The starting design is a 126-residue nanobody that sits against a helical face of holo-[acyl-carrier-protein] synthase from a Marinimicrobia bacterium.

Target sequence: MTSNFFIGTDIVQVERIQLLLDKQKDQFINRIFTINESSYCLSKANPAIHFAGRFAAKESIKKALYSANQIQSLEFNKIEILSMDNGAPYIKAIEGISFKELKISISHESNYAIAMAMVLL

Starting design: QVQLVESGGGLVQAGGSLRLSCAASGNIDDLGTVGWYRQTPGSQRELVATIDRKDGKWAGNTNYVDSVKGRFTISGDNAKNTVYLQMSSLKPEDTAVYYCNLEDINVEPLTLREYWGQGTQVTVSS

Co-folded model of the target and the binder:
Amino acid sequence: MTSNFFIGTDIVQVERIQLLLDKQKDQFINRIFTINESSYCLSKANPAIHFAGRFAAKESIKKALYSANQIQSLEFNKIEILSMDNGAPYIKAIEGISFKELKISISHESNYAIAMAMVLL
Amino acid sequence: QVQLVESGGGLVQAGGSLRLSCAASGNIDDLGTVGWYRQTPGSQRELVATIDRKDGKWAGNTNYVDSVKGRFTISGDNAKNTVYLQMSSLKPEDTAVYYCNLEDINVEPLTLREYWGQGTQVTVSS
């Protein structure tokens, strides 16, 4: 059996996210994140780290889907990153895009967030 | 790079009207905000009104400081890449230098850039 999978990665400076939250919070949040995502991130002690992680994850997803020729464009707020009970991130189906599986992983520290996405067709 | 040029200031009697223009040149991304600010000597710049971009056009949300609500209207002309501040029922307290500000947002790569115009004087005599 041959699997057809594609990978995307991204790294994001938390400082860049913090600047956008400070200067253009509503426009940035509404363009990139769903209401559920922003509510989650804003509930955290350091929202910028969690927004950076989700931004990196969405970039990773877009890169993986682009590599798989599944998209030419995809709006960030059409991707929703949810958390399982154990805190692990996952995504719901993306409208108009077929895949067997799409997995993500997010890691962050005070200065950077990194994410990886893998799509299996 | 973006350049902002304000125009339309001048001297007007109380109760009169003026329309300020902020003409933008250069490449502007499809997301961002134009704000009009004003400043009197010895004070910090005060936000007056904002208009957001929506789908690359000046058609998004508008906001106003309470002291100008009902008297000032911010709008845009996408063909001229220009944002206007229509000022009506002017009061001597509106006397200030008015500045145009653009906060331009690009998502890929993720950046926010800020631009200011040179300012235009508005003087309202009693």
């Amino acid at each position: 059996m041959t699997s057809n999978f594609f990978i995307g990665t991204d790294i994001v400076q938390v400082e860049r996210i913090q600047l956008l939250l400070d200067k253009q919070k509503d426009q940035f949040i509404n363009r990139i994140f769903t209401i559920n995502e922003s509510s989650y991130c804003l509930s955290k002690a350091n929202p910028a780290i969690h927004f950076a992680g989700r931004f990196a994850a969405k970039e990773s997803i877009k890169k993986a889907l682009y590599s798989a020729n599944q998209i030419q464009s995809l709006e960030f707020n059409k991707i929703e990153i949810l958390s399982m009970d154990n805190g692990a991130p996952y995504i719901k189906a993306i409208e108009g895009i077929s895949f067997k599986e799409l997995k993500i992983s997010i890691s962050h520290e005070s200065n950077y967030a990194i994410a990886m996405a893998m799509v299996l067709l | 790079q973006v350049q902002l040029v304000e125009s339309g200031g001048g001297l007007v009697q109380a109760g009169g009207s003026l329309r300020l223009s902020c003409a933008a040149s250069g490449n502007i991304d499809d997301l961002g905000t134009v704000g009009w600010y004003r400043q009197t000597p010895g004070s910090q710049r005060e936000l007056v009104a904002t208009i957001d971009r929506k789908d690359g056009k000046w058609a998004g949300n508008t906001n106003y400081v309470d002291s100008v609500k009902g008297r000032f209207t911010i709008s845009g002309d996408n063909a001229k890449n220009t944002v206007y501040l229509q000022m009506s029922s002017l009061k001597p307290e509106d006397t200030a230098v008015y500045y145009c500000n653009l906060e331009d947002i690009n998502v890929e790569p993720l950046t926010l850039r800020e631009y200011w115009g040179q300012g235009t004087q508005v003087t309202v005599s009693s």

Numbering runs sequentially along each chain and follows no antibody scheme. All structures and effects on binding are computed, so they are presumably fair estimates but not measurements.

The binder's CDR3 lays I105, V107, L110 and L112 across a largely hydrophobic surface that includes target L20, I32, F55 and F76, while its E103 and E114 pair with target K23. CDR1 meets target Q24, Q27 and R31, and CDR2 reaches Q27 through binder D52. Each variant is made from, and compared with, the best design so far, here called the template.

Carrying L110->R, the complex is predicted to be less stable than the template. In CDR3, the leucine rests against target I17, L20 and F55 and makes a backbone hydrogen bond to R16. The variant cannot be placed reliably, plausibly because arginine brings a charge into nonpolar surroundings, close to another arginine.

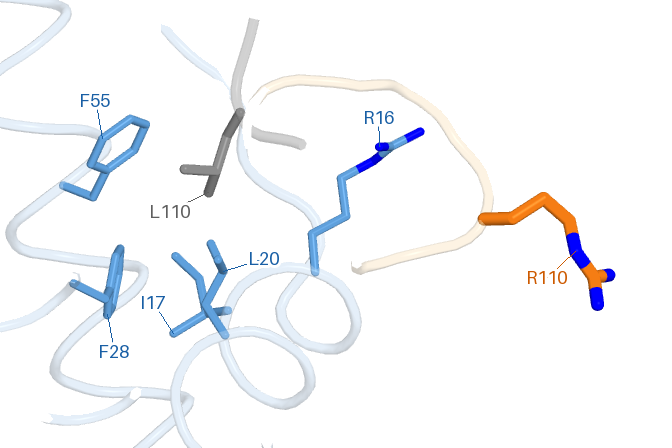
L110->R laid onto the template's pose, with the old side chain gray, the new one orange and target R16, I17, L20, F28 and F55 blue. Throughout, dashed lines are the polar contacts of just the one model drawn; some don't hold up in repeat predictions, and the text doesn't count them.

With L110->F and L112->S in place, the nanobody is expected to bind worse. Both CDR3 leucines touch target L20, and L112 also lies along target K23. Phenylalanine is bulkier and more rigid, while serine offers little nonpolar surface. The resulting pose is uncertain, and either change could be responsible.

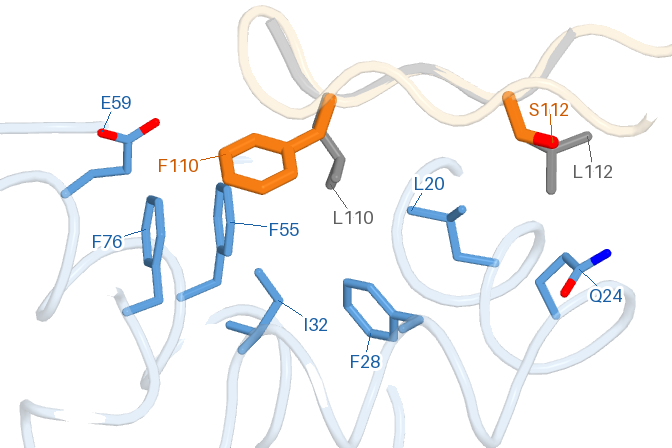
L110->F and L112->S overlaid on the template's pose, among target residues including L20, F28 and F55.

Once W58->Y and E114->D are introduced, binding is expected to decrease. Binder W58, in CDR2, has no lasting contact with the target, whereas E114 forms a salt bridge with target K23. The shorter aspartate may reach that lysine poorly, although no dependable structure emerges and an indirect role for the tryptophan remains possible.

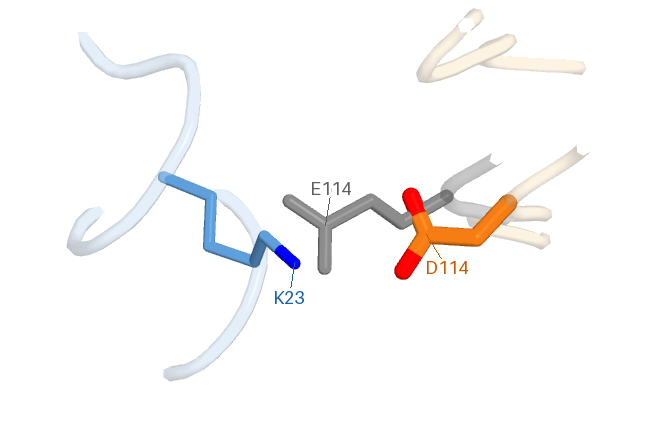
E114->D beside target K23.

G32->N likely gives a poorer binder than the template, according to the prediction. This CDR1 glycine hydrogen-bonds to target Q27 through its backbone. The variant finds no well-defined position, and one reading is that a side chain crowds a spot where the loop approaches the target closely.

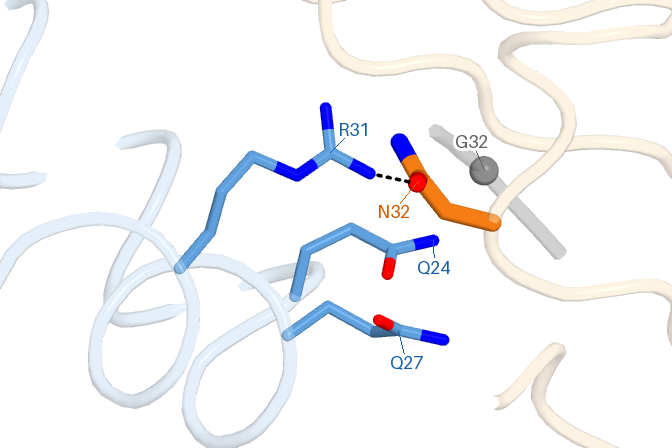
G32->N with target Q24, Q27 and R31.

Should L112->A be made, recognition of the target is predicted to deteriorate. The binder's leucine lies against target L20 and K23, and a lone methyl group would cover much less of them. The new contacts cannot be assigned, but this single change suggests that nonpolar bulk is useful here.

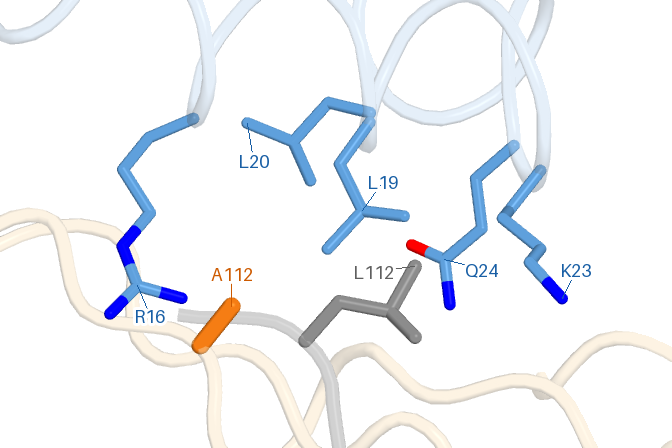
L112->A with target R16, L19, L20, K23 and Q24.

The E103->L variant is predicted to bind better and becomes the template. The CDR3 glutamate's salt bridge to target K23 and hydrogen bond to Q24 give way to a leucine resting against Q24. Elsewhere, binder D52 gains a hydrogen bond to target Q27, and binder L110 now leans on target R16. Burying a carboxylate costs it water, and with binder E114 already serving the lysine, a second acid may not repay that cost.

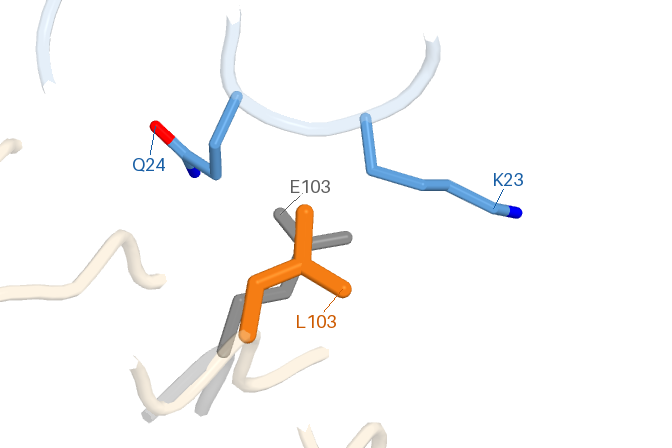
E103->L beside target K23 and Q24.

Carrying D52->N and E108->S, the modelled complex appears less stable than the new template. Binder D52 hydrogen-bonds to target Q27. Binder E108, in CDR3, touches target F76 and the like-charged E59, and in this template also pairs with target K62. Removing both acids leaves the pose unresolved, so any relief from repulsion is apparently outweighed, though the loss cannot be traced to one site.

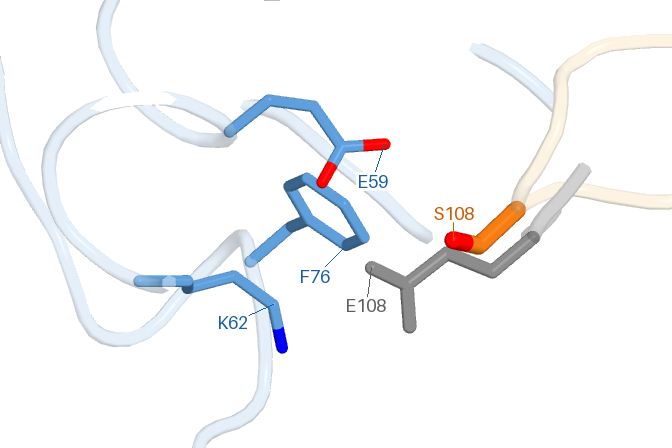
E108->S superimposed on the template's pose, with target E59, K62 and F76.

With D52->S alone in place, the nanobody is expected to bind worse. The CDR2 aspartate both touches target Q27 and hydrogen-bonds to it. Serine can form hydrogen bonds too, but it is shorter and neutral, so reach or charge may matter. There is no trustworthy pose to distinguish the two.

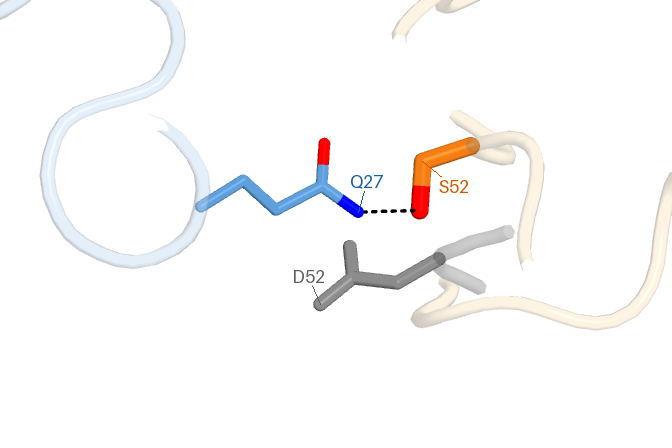
D52->S next to target Q27.

When L31->H and D52->E are made together, binding is expected to fall. Binder L31, in CDR1, lies against target R31, and histidine would make that contact more polar. Glutamate keeps the charge of binder D52 but adds a methylene, which could misalign the bond to target Q27. Both ideas are tentative, since the variant's placement is unclear.

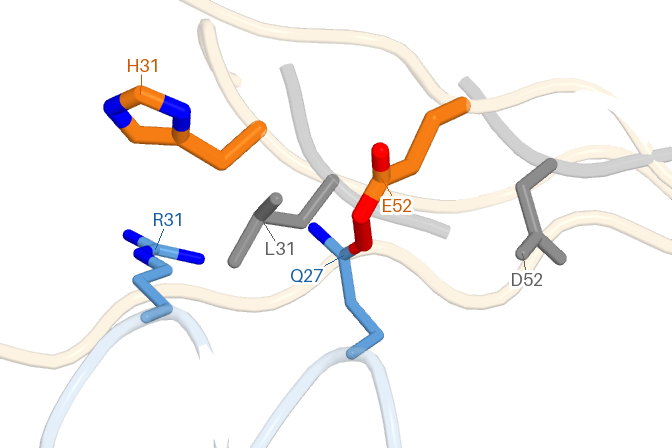
L31->H and D52->E with target Q27 and R31.

G32->E with D52->V yields what is predicted to be a far poorer binder. Both original residues hydrogen-bond to target Q27. Valine's side chain cannot do so, and glutamate adds bulk and charge where there was neither. No convincing pose results, perhaps because the hold on this glutamine is disturbed from two loops at once.

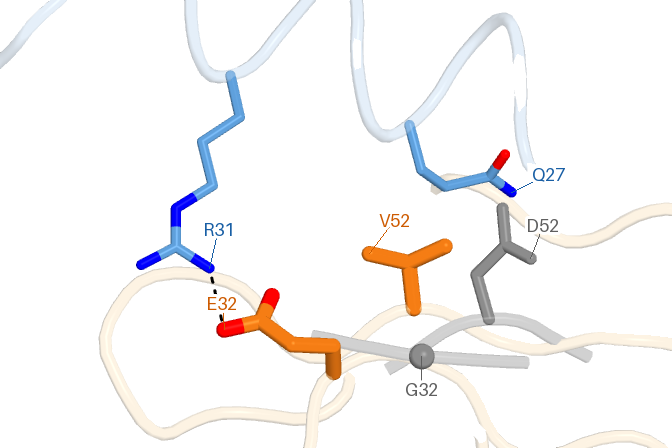
G32->E and D52->V near target Q27 and R31.

Should L103->E and E114->D be made, recognition is predicted to deteriorate sharply. The first change removes the leucine that rests on target Q24, and the second shortens the acid paired with target K23. Although the new geometry is uncertain, the result agrees with earlier variants: it undoes a favorable change and repeats one from an unfavorable pair.

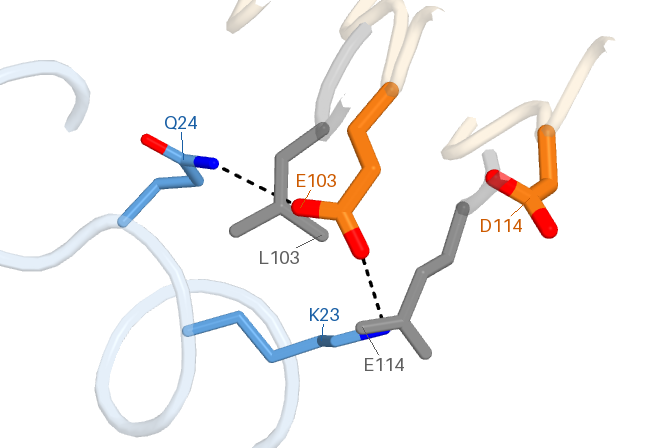
L103->E and E114->D with target K23 and Q24.

The L110->R variant, now built on the template containing L103, is predicted to bind far worse. Here binder L110 nestles among target R16, L20, F28 and F55. Arginine again leaves the nanobody without a settled position, which strengthens the inference that this mostly hydrophobic patch tolerates a positive charge poorly.

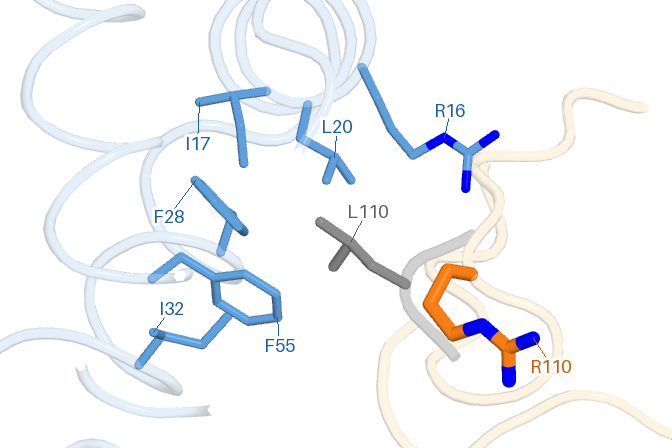
L110->R laid onto the template's pose, with target R16, I17, L20, F28, I32 and F55.

Carrying D30->E and I105->W, the modelled complex appears far more stable, and both changes enter the template. In CDR1, E30 keeps the salt bridge that aspartate makes with target R31. In CDR3, isoleucine touches target L20 and Q24, whereas tryptophan extends to Q27 and F28 as well and hydrogen-bonds to Q24. Binder L112 also picks up target L19. The indole, a broad ring with a hydrogen-bond donor, suits this mixed surface and probably supplies much of the gain, but neither change is tested alone.

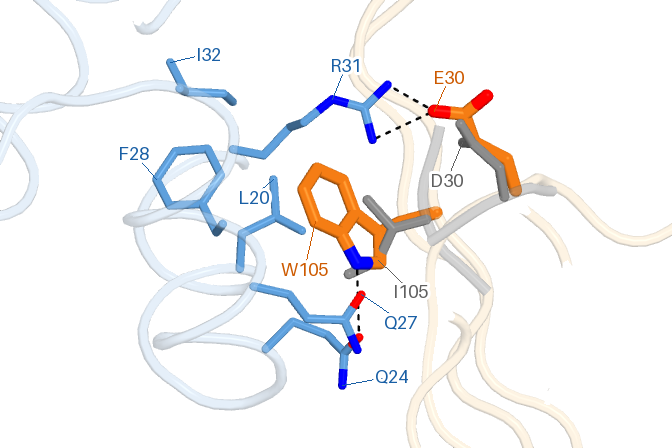
I105->W and D30->E with target L20, Q24, Q27, F28, R31 and I32.

With G32->V and L112->Y in place, the nanobody is expected to bind far worse. Valine loses the glycine's backbone bond to target Q27 and only grazes Q24, and neighboring binder T33 loses its own bond to Q27. Tyrosine keeps target L19 but trades L20 and K23 for R16. New contacts from binder T33 and L103 to target Q24 apparently fail to compensate, and either change may contribute to the loss.

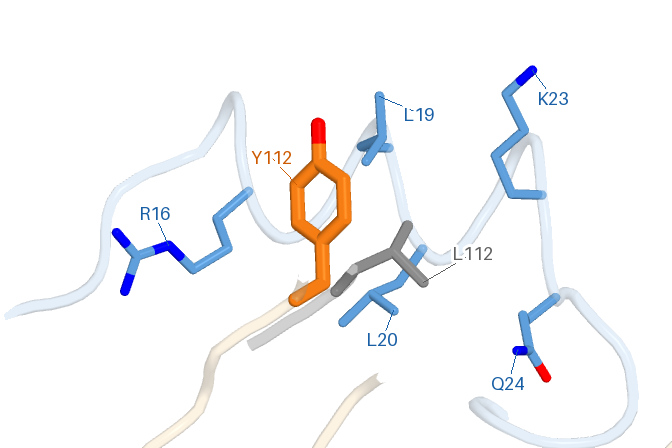
L112->Y among target R16, L19, L20, K23 and Q24.

Once L31->Y and V107->I are introduced, binding is expected to stay level, and the template is unchanged. Tyrosine lies against target R31 as leucine does, and isoleucine keeps the CDR3 valine's contacts with target I32, F55 and F76. The larger side chains find no new partners, while binder E30 loses its salt bridge to target R31.

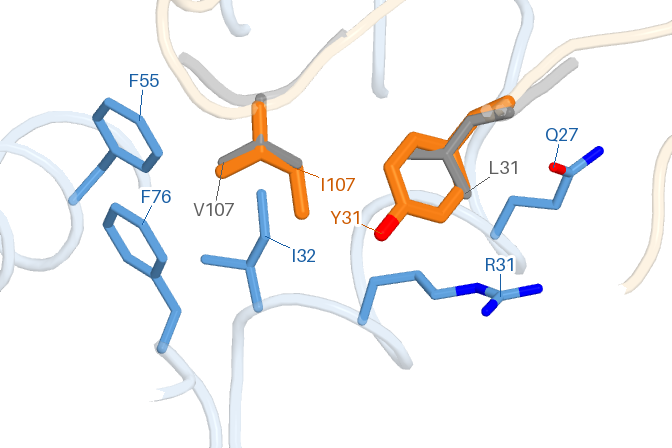
V107->I and L31->Y with target Q27, R31, I32, F55 and F76.

E108->N likely gives a poorer binder, as modelled. The glutamate sits near the like charge of target E59, but it also touches F76 and forms a salt bridge with K62. Asparagine merely brushes E59, and the bridge from binder E30 to target R31 disappears too. These losses seem to outweigh any repulsion removed.

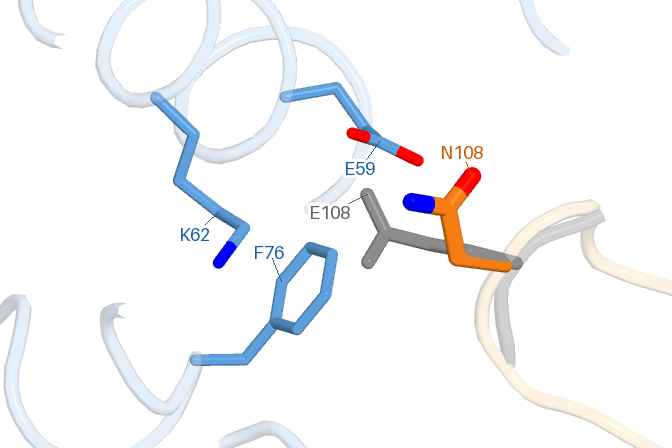
E108->N with target E59, K62 and F76.

Should G32->L be made, recognition is predicted to weaken. Leucine preserves the backbone bond to target Q27 and adds contact with Q24 and Q27. Binder W105, however, loses its hold on both glutamines, including the hydrogen bond to Q24, and meets target R31 instead. The leucine appears to compete for surface that the tryptophan uses better.

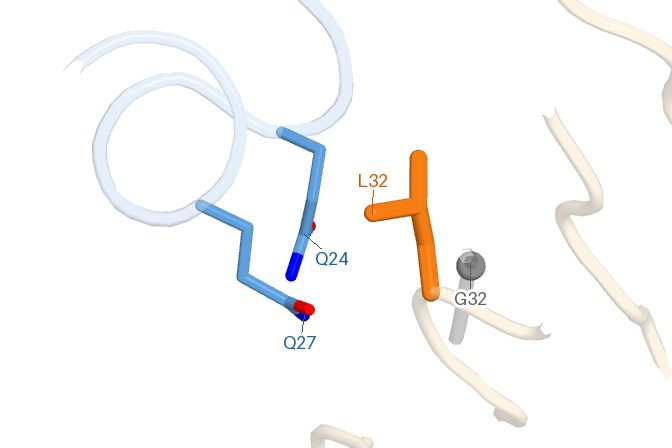
G32->L beside target Q24 and Q27.

The variant with P109->D and T111->D is predicted to bind better and becomes the template. Neither original CDR3 residue has a persistent contact with the target. D109 now makes a backbone hydrogen bond to target R16, which D111 touches only lightly. Binder L110 gains target F28, while binder V107 loses F55 and binder E108 loses its packing against E59 and its bridge to K62. Negative charge near the arginine may help, as may freeing the backbone from proline, but the contributions are not separated.

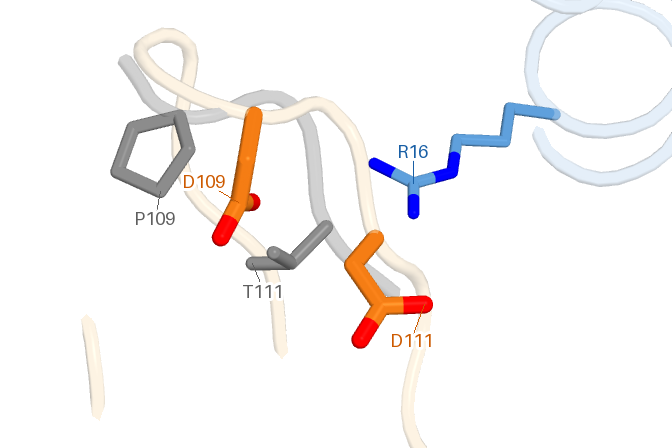
P109->D and T111->D near target R16.

This design is the best overall and is predicted to bind far better than the start. It carries D30->E, E103->L, I105->W, P109->D and T111->D, and its interface is modelled with confidence.

Final design: QVQLVESGGGLVQAGGSLRLSCAASGNIDELGTVGWYRQTPGSQRELVATIDRKDGKWAGNTNYVDSVKGRFTISGDNAKNTVYLQMSSLKPEDTAVYYCNLLDWNVEDLDLREYWGQGTQVTVSS

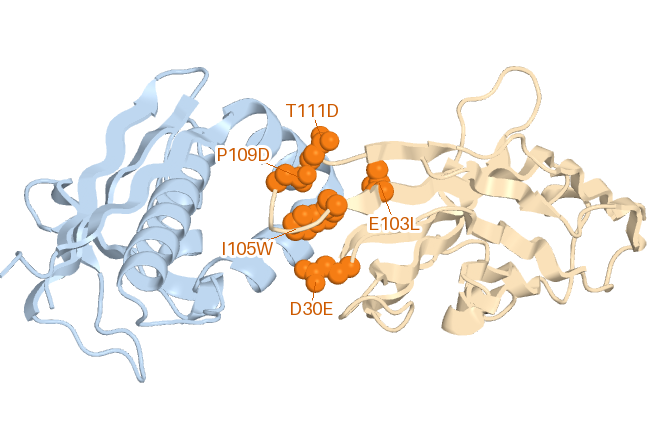
The whole final complex, with the target pale blue, the binder pale orange and the side chains that differ from the start as orange spheres.

Against this target, the predictions favor a hydrophobic CDR3 bordered by polar contacts. At its center, binder W105 spans target L20, Q24, Q27 and F28, binder L110 covers L20, F28 and F55, and binder L112 lies along L19, L20 and K23. Binder position 107 takes valine, or apparently isoleucine, against target I32 and F76, and position 103 does better with leucine than with glutamate, even at the price of a salt bridge.

Around that center, the favored design places acids near the target's basic residues: binder E30 at R31, E114 at K23, and the D109 and D111 pair near R16. Target Q27 is held by binder T33, D52 and the backbone of G32. The predictions argue against adding a side chain at binder position 32, placing arginine at 110, shrinking L112 or replacing D52, and less directly against shortening E114. Neutralizing binder E108 is also disfavored where it pairs with target K62. More generally, they favor a new contact when it complements its neighbors and leaves the tryptophan in place.